# Substitutions in an antibody Fv against an addiction module antitoxin

A phenylalanine set among lysines marks a helical face of the target, an addiction module antitoxin from Campylobacterota. The starting antibody places its light chain over this patch and its heavy chain CDR-H3 loop against an acidic stretch nearby. All structures and binding outcomes here are computed predictions, not assay results.

Target: MRIEVLNAFKKEFKNLLKKDKFLIDEYESLISQLQTNPYLGTSIGDSRYKIRLKNSSNNKGKSGGYRVITYTKIEDTIVLVYIYSKNDIENVSTEKIDTIIKSYKNN

Starting antibody: VH: QVQLVQSGAEVKKPGASVKVSCKAFGYTFTSYYIHWVRQAPGQGLEWVGWINPNSGNTKYAQKFQGRVTMTRDTSISTAYMELSRLRSDDTAVYYCARNGKDSNERRLGVWGQGTMVTVSS VL: DIQMTQSPSSVSASVGDRVTIACRASQDLFVHLNWYQQRPGKAPQLLIYAWINRASGVPSRFSGSGSGTDFTLTINSLQPEDFATYYCQQGYTESLTFGGGTKLEIK

Numbering is sequential along each chain. Antibody residues are labelled heavy or light, and all others belong to the target. Each mutant is made from and compared with the parent, the best design so far.

Mutant 1. For heavy D102H, the predicted binding verdict is strongly favorable, and this mutant becomes the parent. The CDR-H3 aspartate only grazes target E28, whereas histidine rests against E28, S29 and S32. The added contact may help, but a likely reason for the gain is the removal of a negative charge beside an acidic surface.

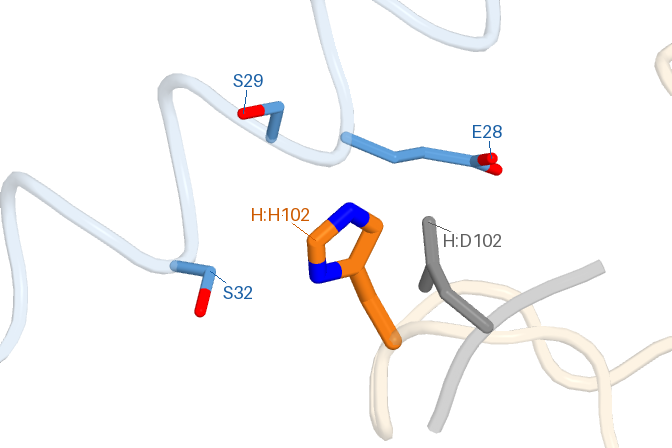
Heavy D102H beside target E28, S29 and S32, with the old side chain gray, the new one orange and target residues blue. These views use one predicted model apiece and draw its polar contacts as dashes; the text counts only contacts that most of the models share.

Mutant 2. Modelling places light F30W + light Y49Q far below the parent. The CDR-L1 phenylalanine nestles among target F9, K10, F13, K14 and Y27, while the framework tyrosine brushes I24. The mutant yields no reliable bound structure. Tryptophan may be too bulky for this aromatic cluster, though either substitution could be responsible.

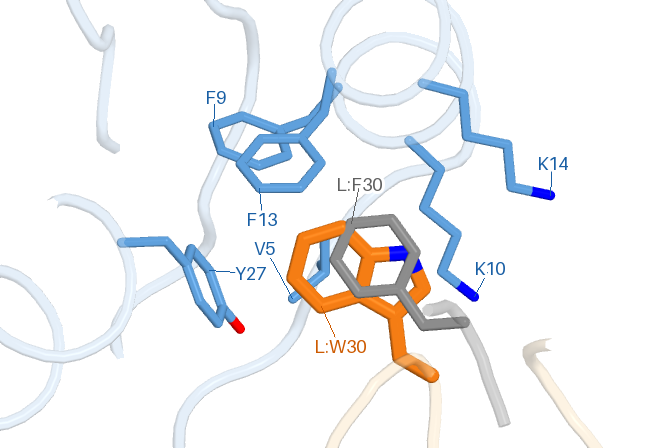
Light F30W with target F9, K10, F13, K14 and Y27.

Mutant 3. Compared with the parent, light A50V ranks lower for predicted binding. Both side chains at this CDR-L2 position touch target I24. Elsewhere, heavy H102 gains a hydrogen bond to S32, but heavy R107 loses its salt bridge to D25 and heavy N104 leaves E28. The branched valine may shift how the whole antibody sits.

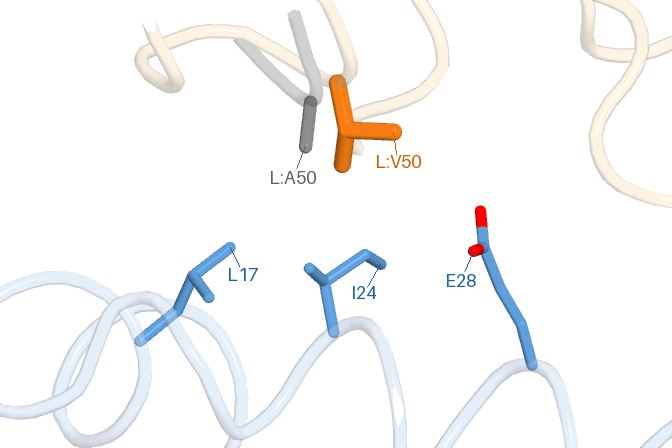
Light A50V near target L17, I24 and E28.

Mutant 4. The bottom line on heavy E105H is little change in predicted binding. The CDR-H3 glutamate lies near the like charges of target D25 and E28, and histidine keeps the E28 contact without that repulsion. However, heavy H102 loses contact with S32 and light W51 with L17, perhaps offsetting any relief. The parent stays.

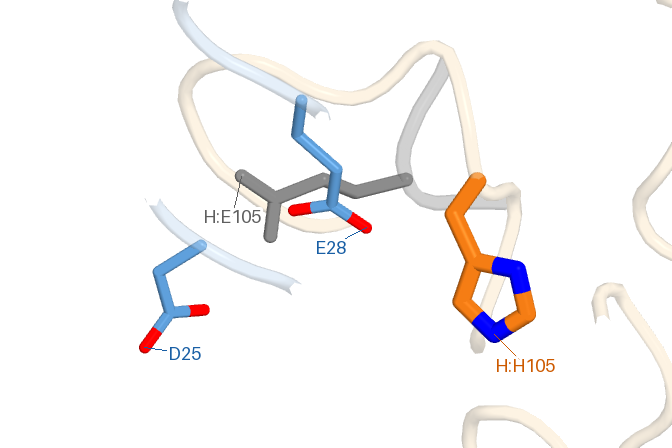
Heavy E105H beside target D25 and E28.

Mutant 5. For light W51Y, the computed call is improved binding, making this the new parent. The CDR-L2 tryptophan lies across target K14, L17 and K18, which the smaller tyrosine only skims. The contacts do not explain the gain, a reminder that more contact need not mean a better design.

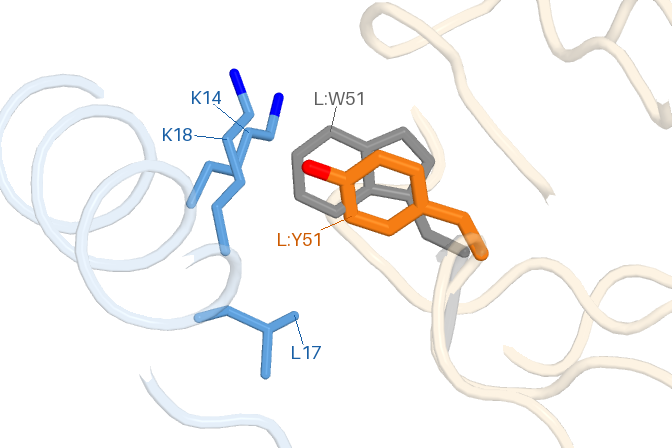
Light W51Y with target K14, L17 and K18.

Mutant 6. Heavy N104W is predicted to lower affinity sharply. The CDR-H3 asparagine sits against target E28 and I31, while tryptophan reaches along the helix to I31, S32 and Q35. The light chain picks up contacts with L17 and I24, but heavy H102 leaves S29 and heavy R107 loses its salt bridge to D25. The large ring probably displaces the loop.

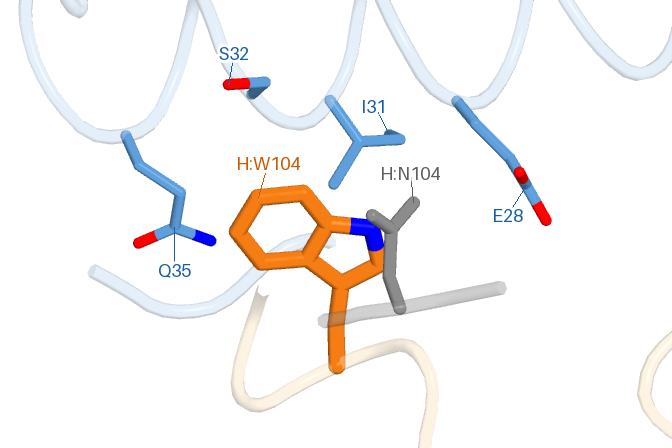
Heavy N104W with target E28, I31, S32 and Q35.

Mutant 7. For heavy E105A + light N53V, the modelled verdict is favorable, and both substitutions pass into the parent. Alanine still touches target E28 and removes a negative charge near D25. In CDR-L2, valine gives up a hydrogen bond to the K21 backbone but stays against that residue. Reduced repulsion or a better nonpolar fit could each contribute, and neither substitution is tested alone.

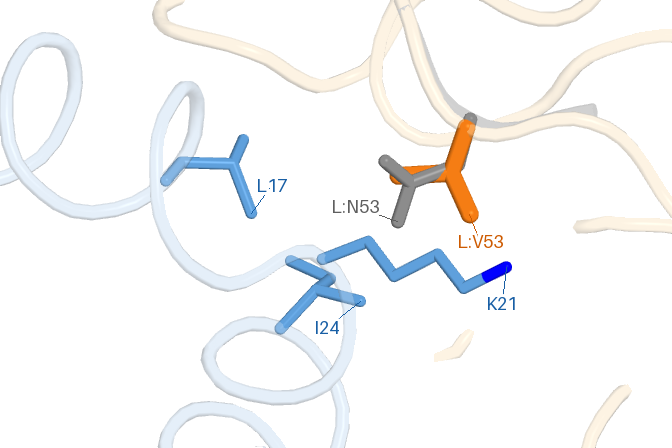
Light N53V near target L17, K21 and I24.

Mutant 8. Modelling puts heavy N104G + light I52L about level with the parent, which is kept. Glycine loses the asparagine's hydrogen bond to the target E28 backbone and its contacts with E28 and I31. The CDR-L2 leucine retains L17 and K18 and adds K21. Either both changes matter little or their effects cancel.

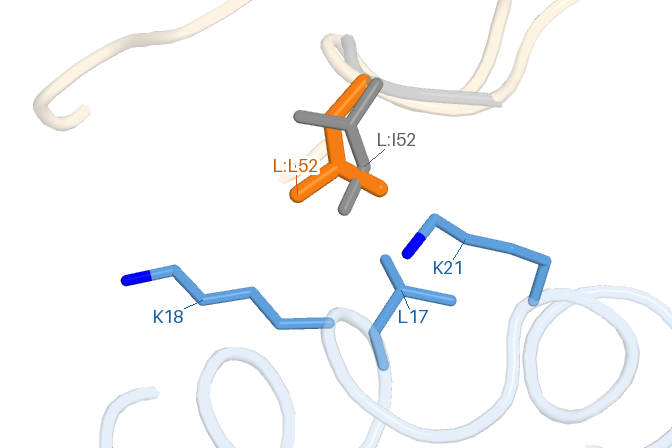
Light I52L beside target L17, K18 and K21.

Mutant 9. Against the parent, heavy R107Y + light F30R ranks far lower for predicted binding. No dependable pose emerges. Tyrosine cannot form the CDR-H3 arginine's salt bridges to target D25 and E28, and the light chain trades a well-seated ring for a positive charge near K10 and K14. Both changes are plausibly harmful.

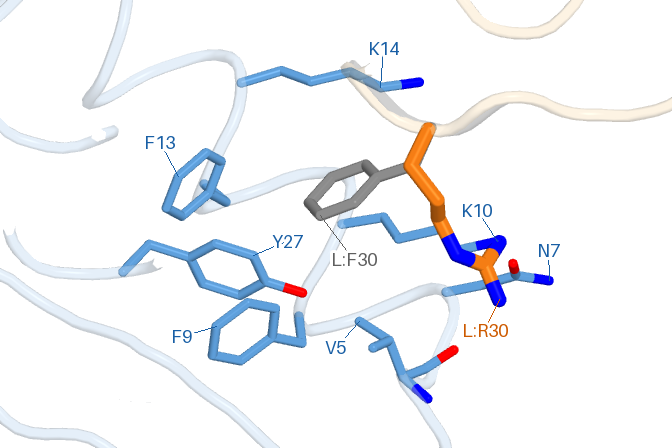
Light F30R with target F9, K10, F13, K14 and Y27.

Mutant 10. The upshot of light V53I is essentially unaffected binding in the model, so valine stays. Isoleucine keeps the contact with target K21 and extends to I24, but its extra carbon brings no evident benefit.

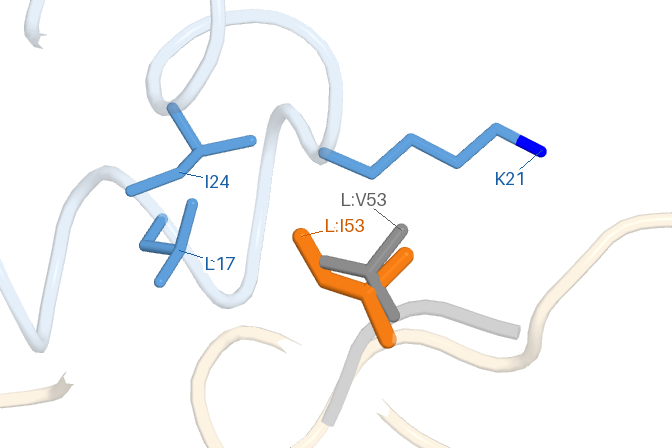
Light V53I near target L17, K21 and I24.

Mutant 11. For light D28A, the computed call is roughly unchanged binding, and the parent stands. The CDR-L1 aspartate forms a salt bridge with target K10, while alanine makes no lasting contact. Such ion pairs often contribute little because water competes for both charges, which may be the case here.

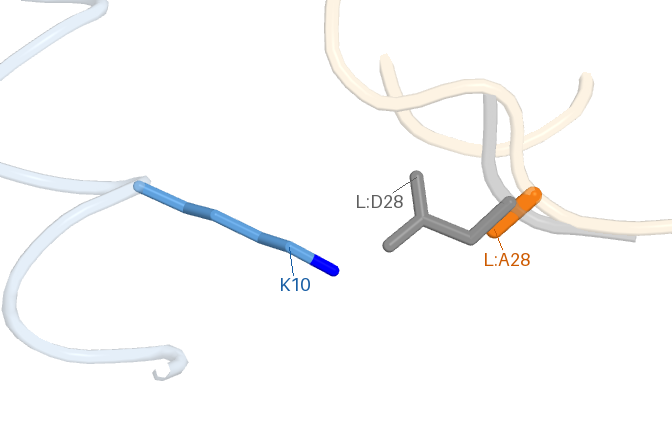
Light D28A beside target K10.

Mutant 12. Heavy H102Q is predicted to preserve affinity and is not carried forward. Like histidine, glutamine lies against target E28 and S29, and it meets S32 through a hydrogen bond. The position apparently does not require a ring.

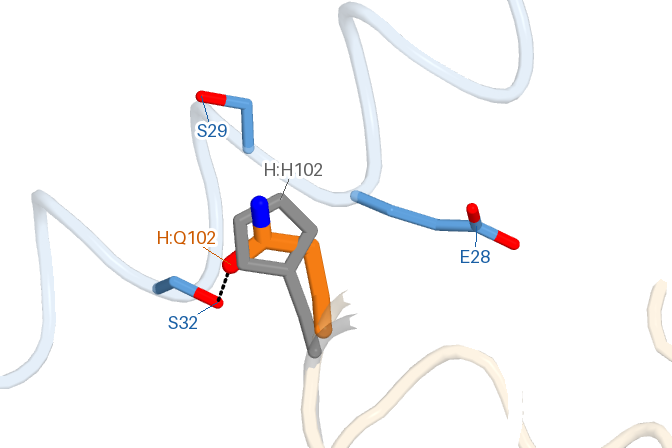
Heavy H102Q with target E28, S29 and S32.

Mutant 13. For heavy A105K + light F30Q, the predicted verdict is strongly unfavorable. The model cannot place the antibody with confidence. Lysine replaces an alanine touching target E28, where a positive charge seems reasonable. Suspicion therefore falls on the polar glutamine replacing the ring among F9, F13 and Y27, although the pair cannot prove this.

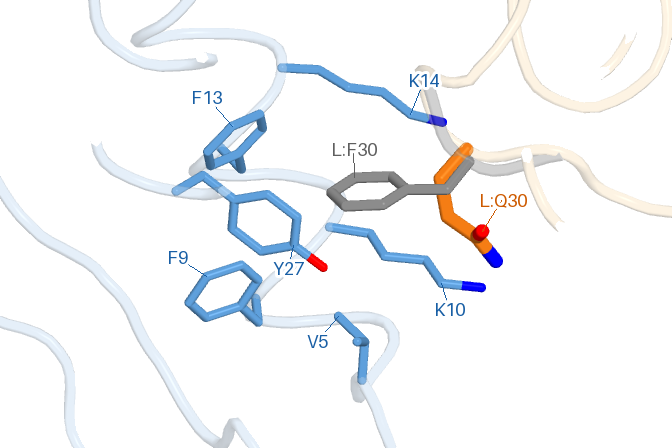
Light F30Q with target F9, K10, F13, K14 and Y27.

Mutant 14. Modelling places light I52Q on a par with the parent, so isoleucine remains. Glutamine maintains the contacts with target L17 and K18 and adds a hydrogen bond to K21. That bond may only repay the cost of drawing the amide out of water.

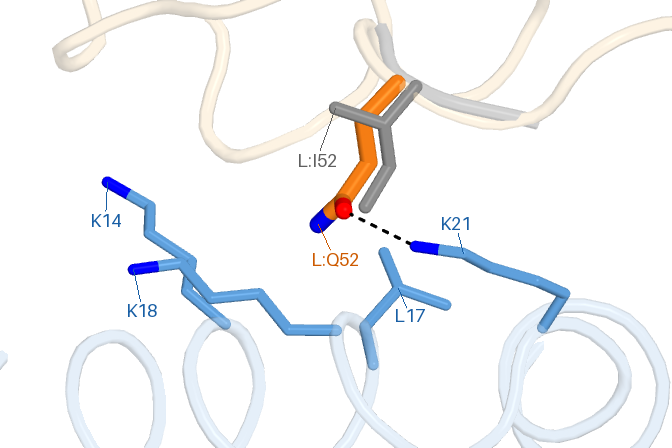
Light I52Q near target K14, L17, K18 and K21.

Mutant 15. Set beside the parent, heavy R107E + light V53L ranks far lower for predicted binding. Salt bridges to target D25 and E28 give way to a negative charge near E28, and heavy H102 loses contact with S32. Leucine keeps K21 and adds L17 and I24. Since the similar isoleucine is tolerated there, the charge reversal is the likelier cause.

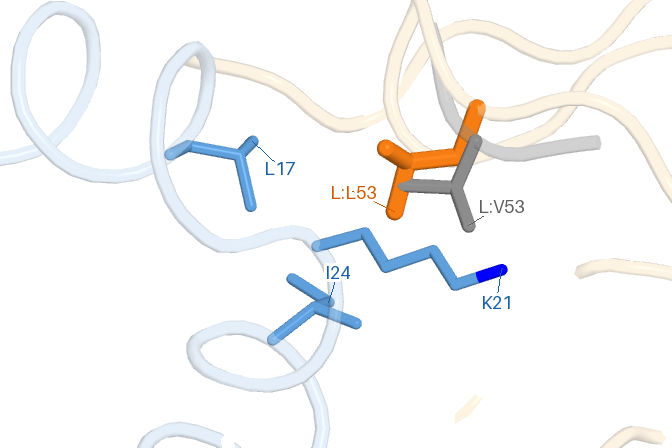
Light V53L with target L17, K21 and I24.

Mutant 16. The bottom line on heavy H102S is about the same predicted binding, and histidine is retained. Serine only grazes target E28 and S32, where histidine rests against both and S29. With histidine, glutamine and serine performing alike, the earlier gain at this position probably comes mostly from removing aspartate.

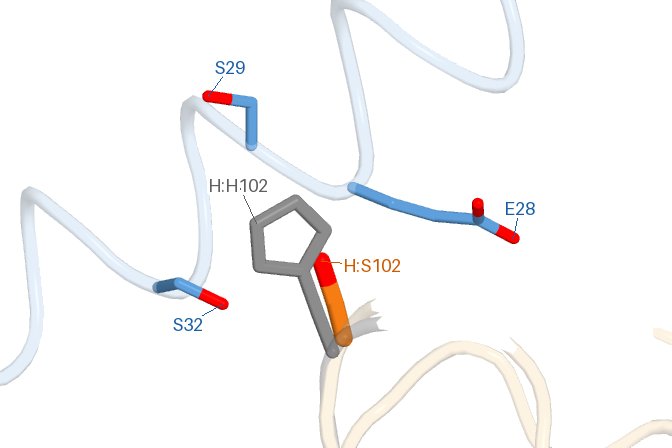
Heavy H102S beside target E28, S29 and S32.

The best design overall is mutant 7, which carries heavy D102H + heavy E105A + light W51Y + light N53V. Its predicted binding is far better than that of the starting antibody, and its interface is modelled with confidence.

Final antibody: VH: QVQLVQSGAEVKKPGASVKVSCKAFGYTFTSYYIHWVRQAPGQGLEWVGWINPNSGNTKYAQKFQGRVTMTRDTSISTAYMELSRLRSDDTAVYYCARNGKHSNARRLGVWGQGTMVTVSS VL: DIQMTQSPSSVSASVGDRVTIACRASQDLFVHLNWYQQRPGKAPQLLIYAYIVRASGVPSRFSGSGSGTDFTLTINSLQPEDFATYYCQQGYTESLTFGGGTKLEIK

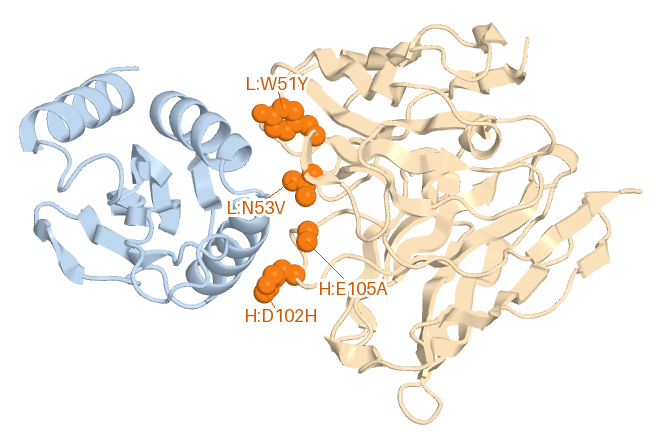
The whole final complex, with the target pale blue, the antibody pale orange and side chains that differ from the start as orange spheres.

The predictions favor a binder with two apparent anchors: phenylalanine at light 30, among target F9, F13 and Y27, and arginine at heavy 107, paired with D25 and E28. Every mutant replacing either fares far worse, though each also carries a second substitution.

Around these anchors, the models prefer an uncharged polar residue at heavy 102, a small alanine at light 50 against target I24, and tyrosine over tryptophan at light 51. Alanine at heavy 105 and valine at light 53 are favored as a pair, while light 28 and light 52 tolerate the changes tried. They advise against acidic side chains at heavy 102 or 107, a bulky ring at heavy 104, and added size at light 50. Extra contacts seem to offer little by themselves, especially when they come at the expense of the salt bridge between heavy R107 and target D25.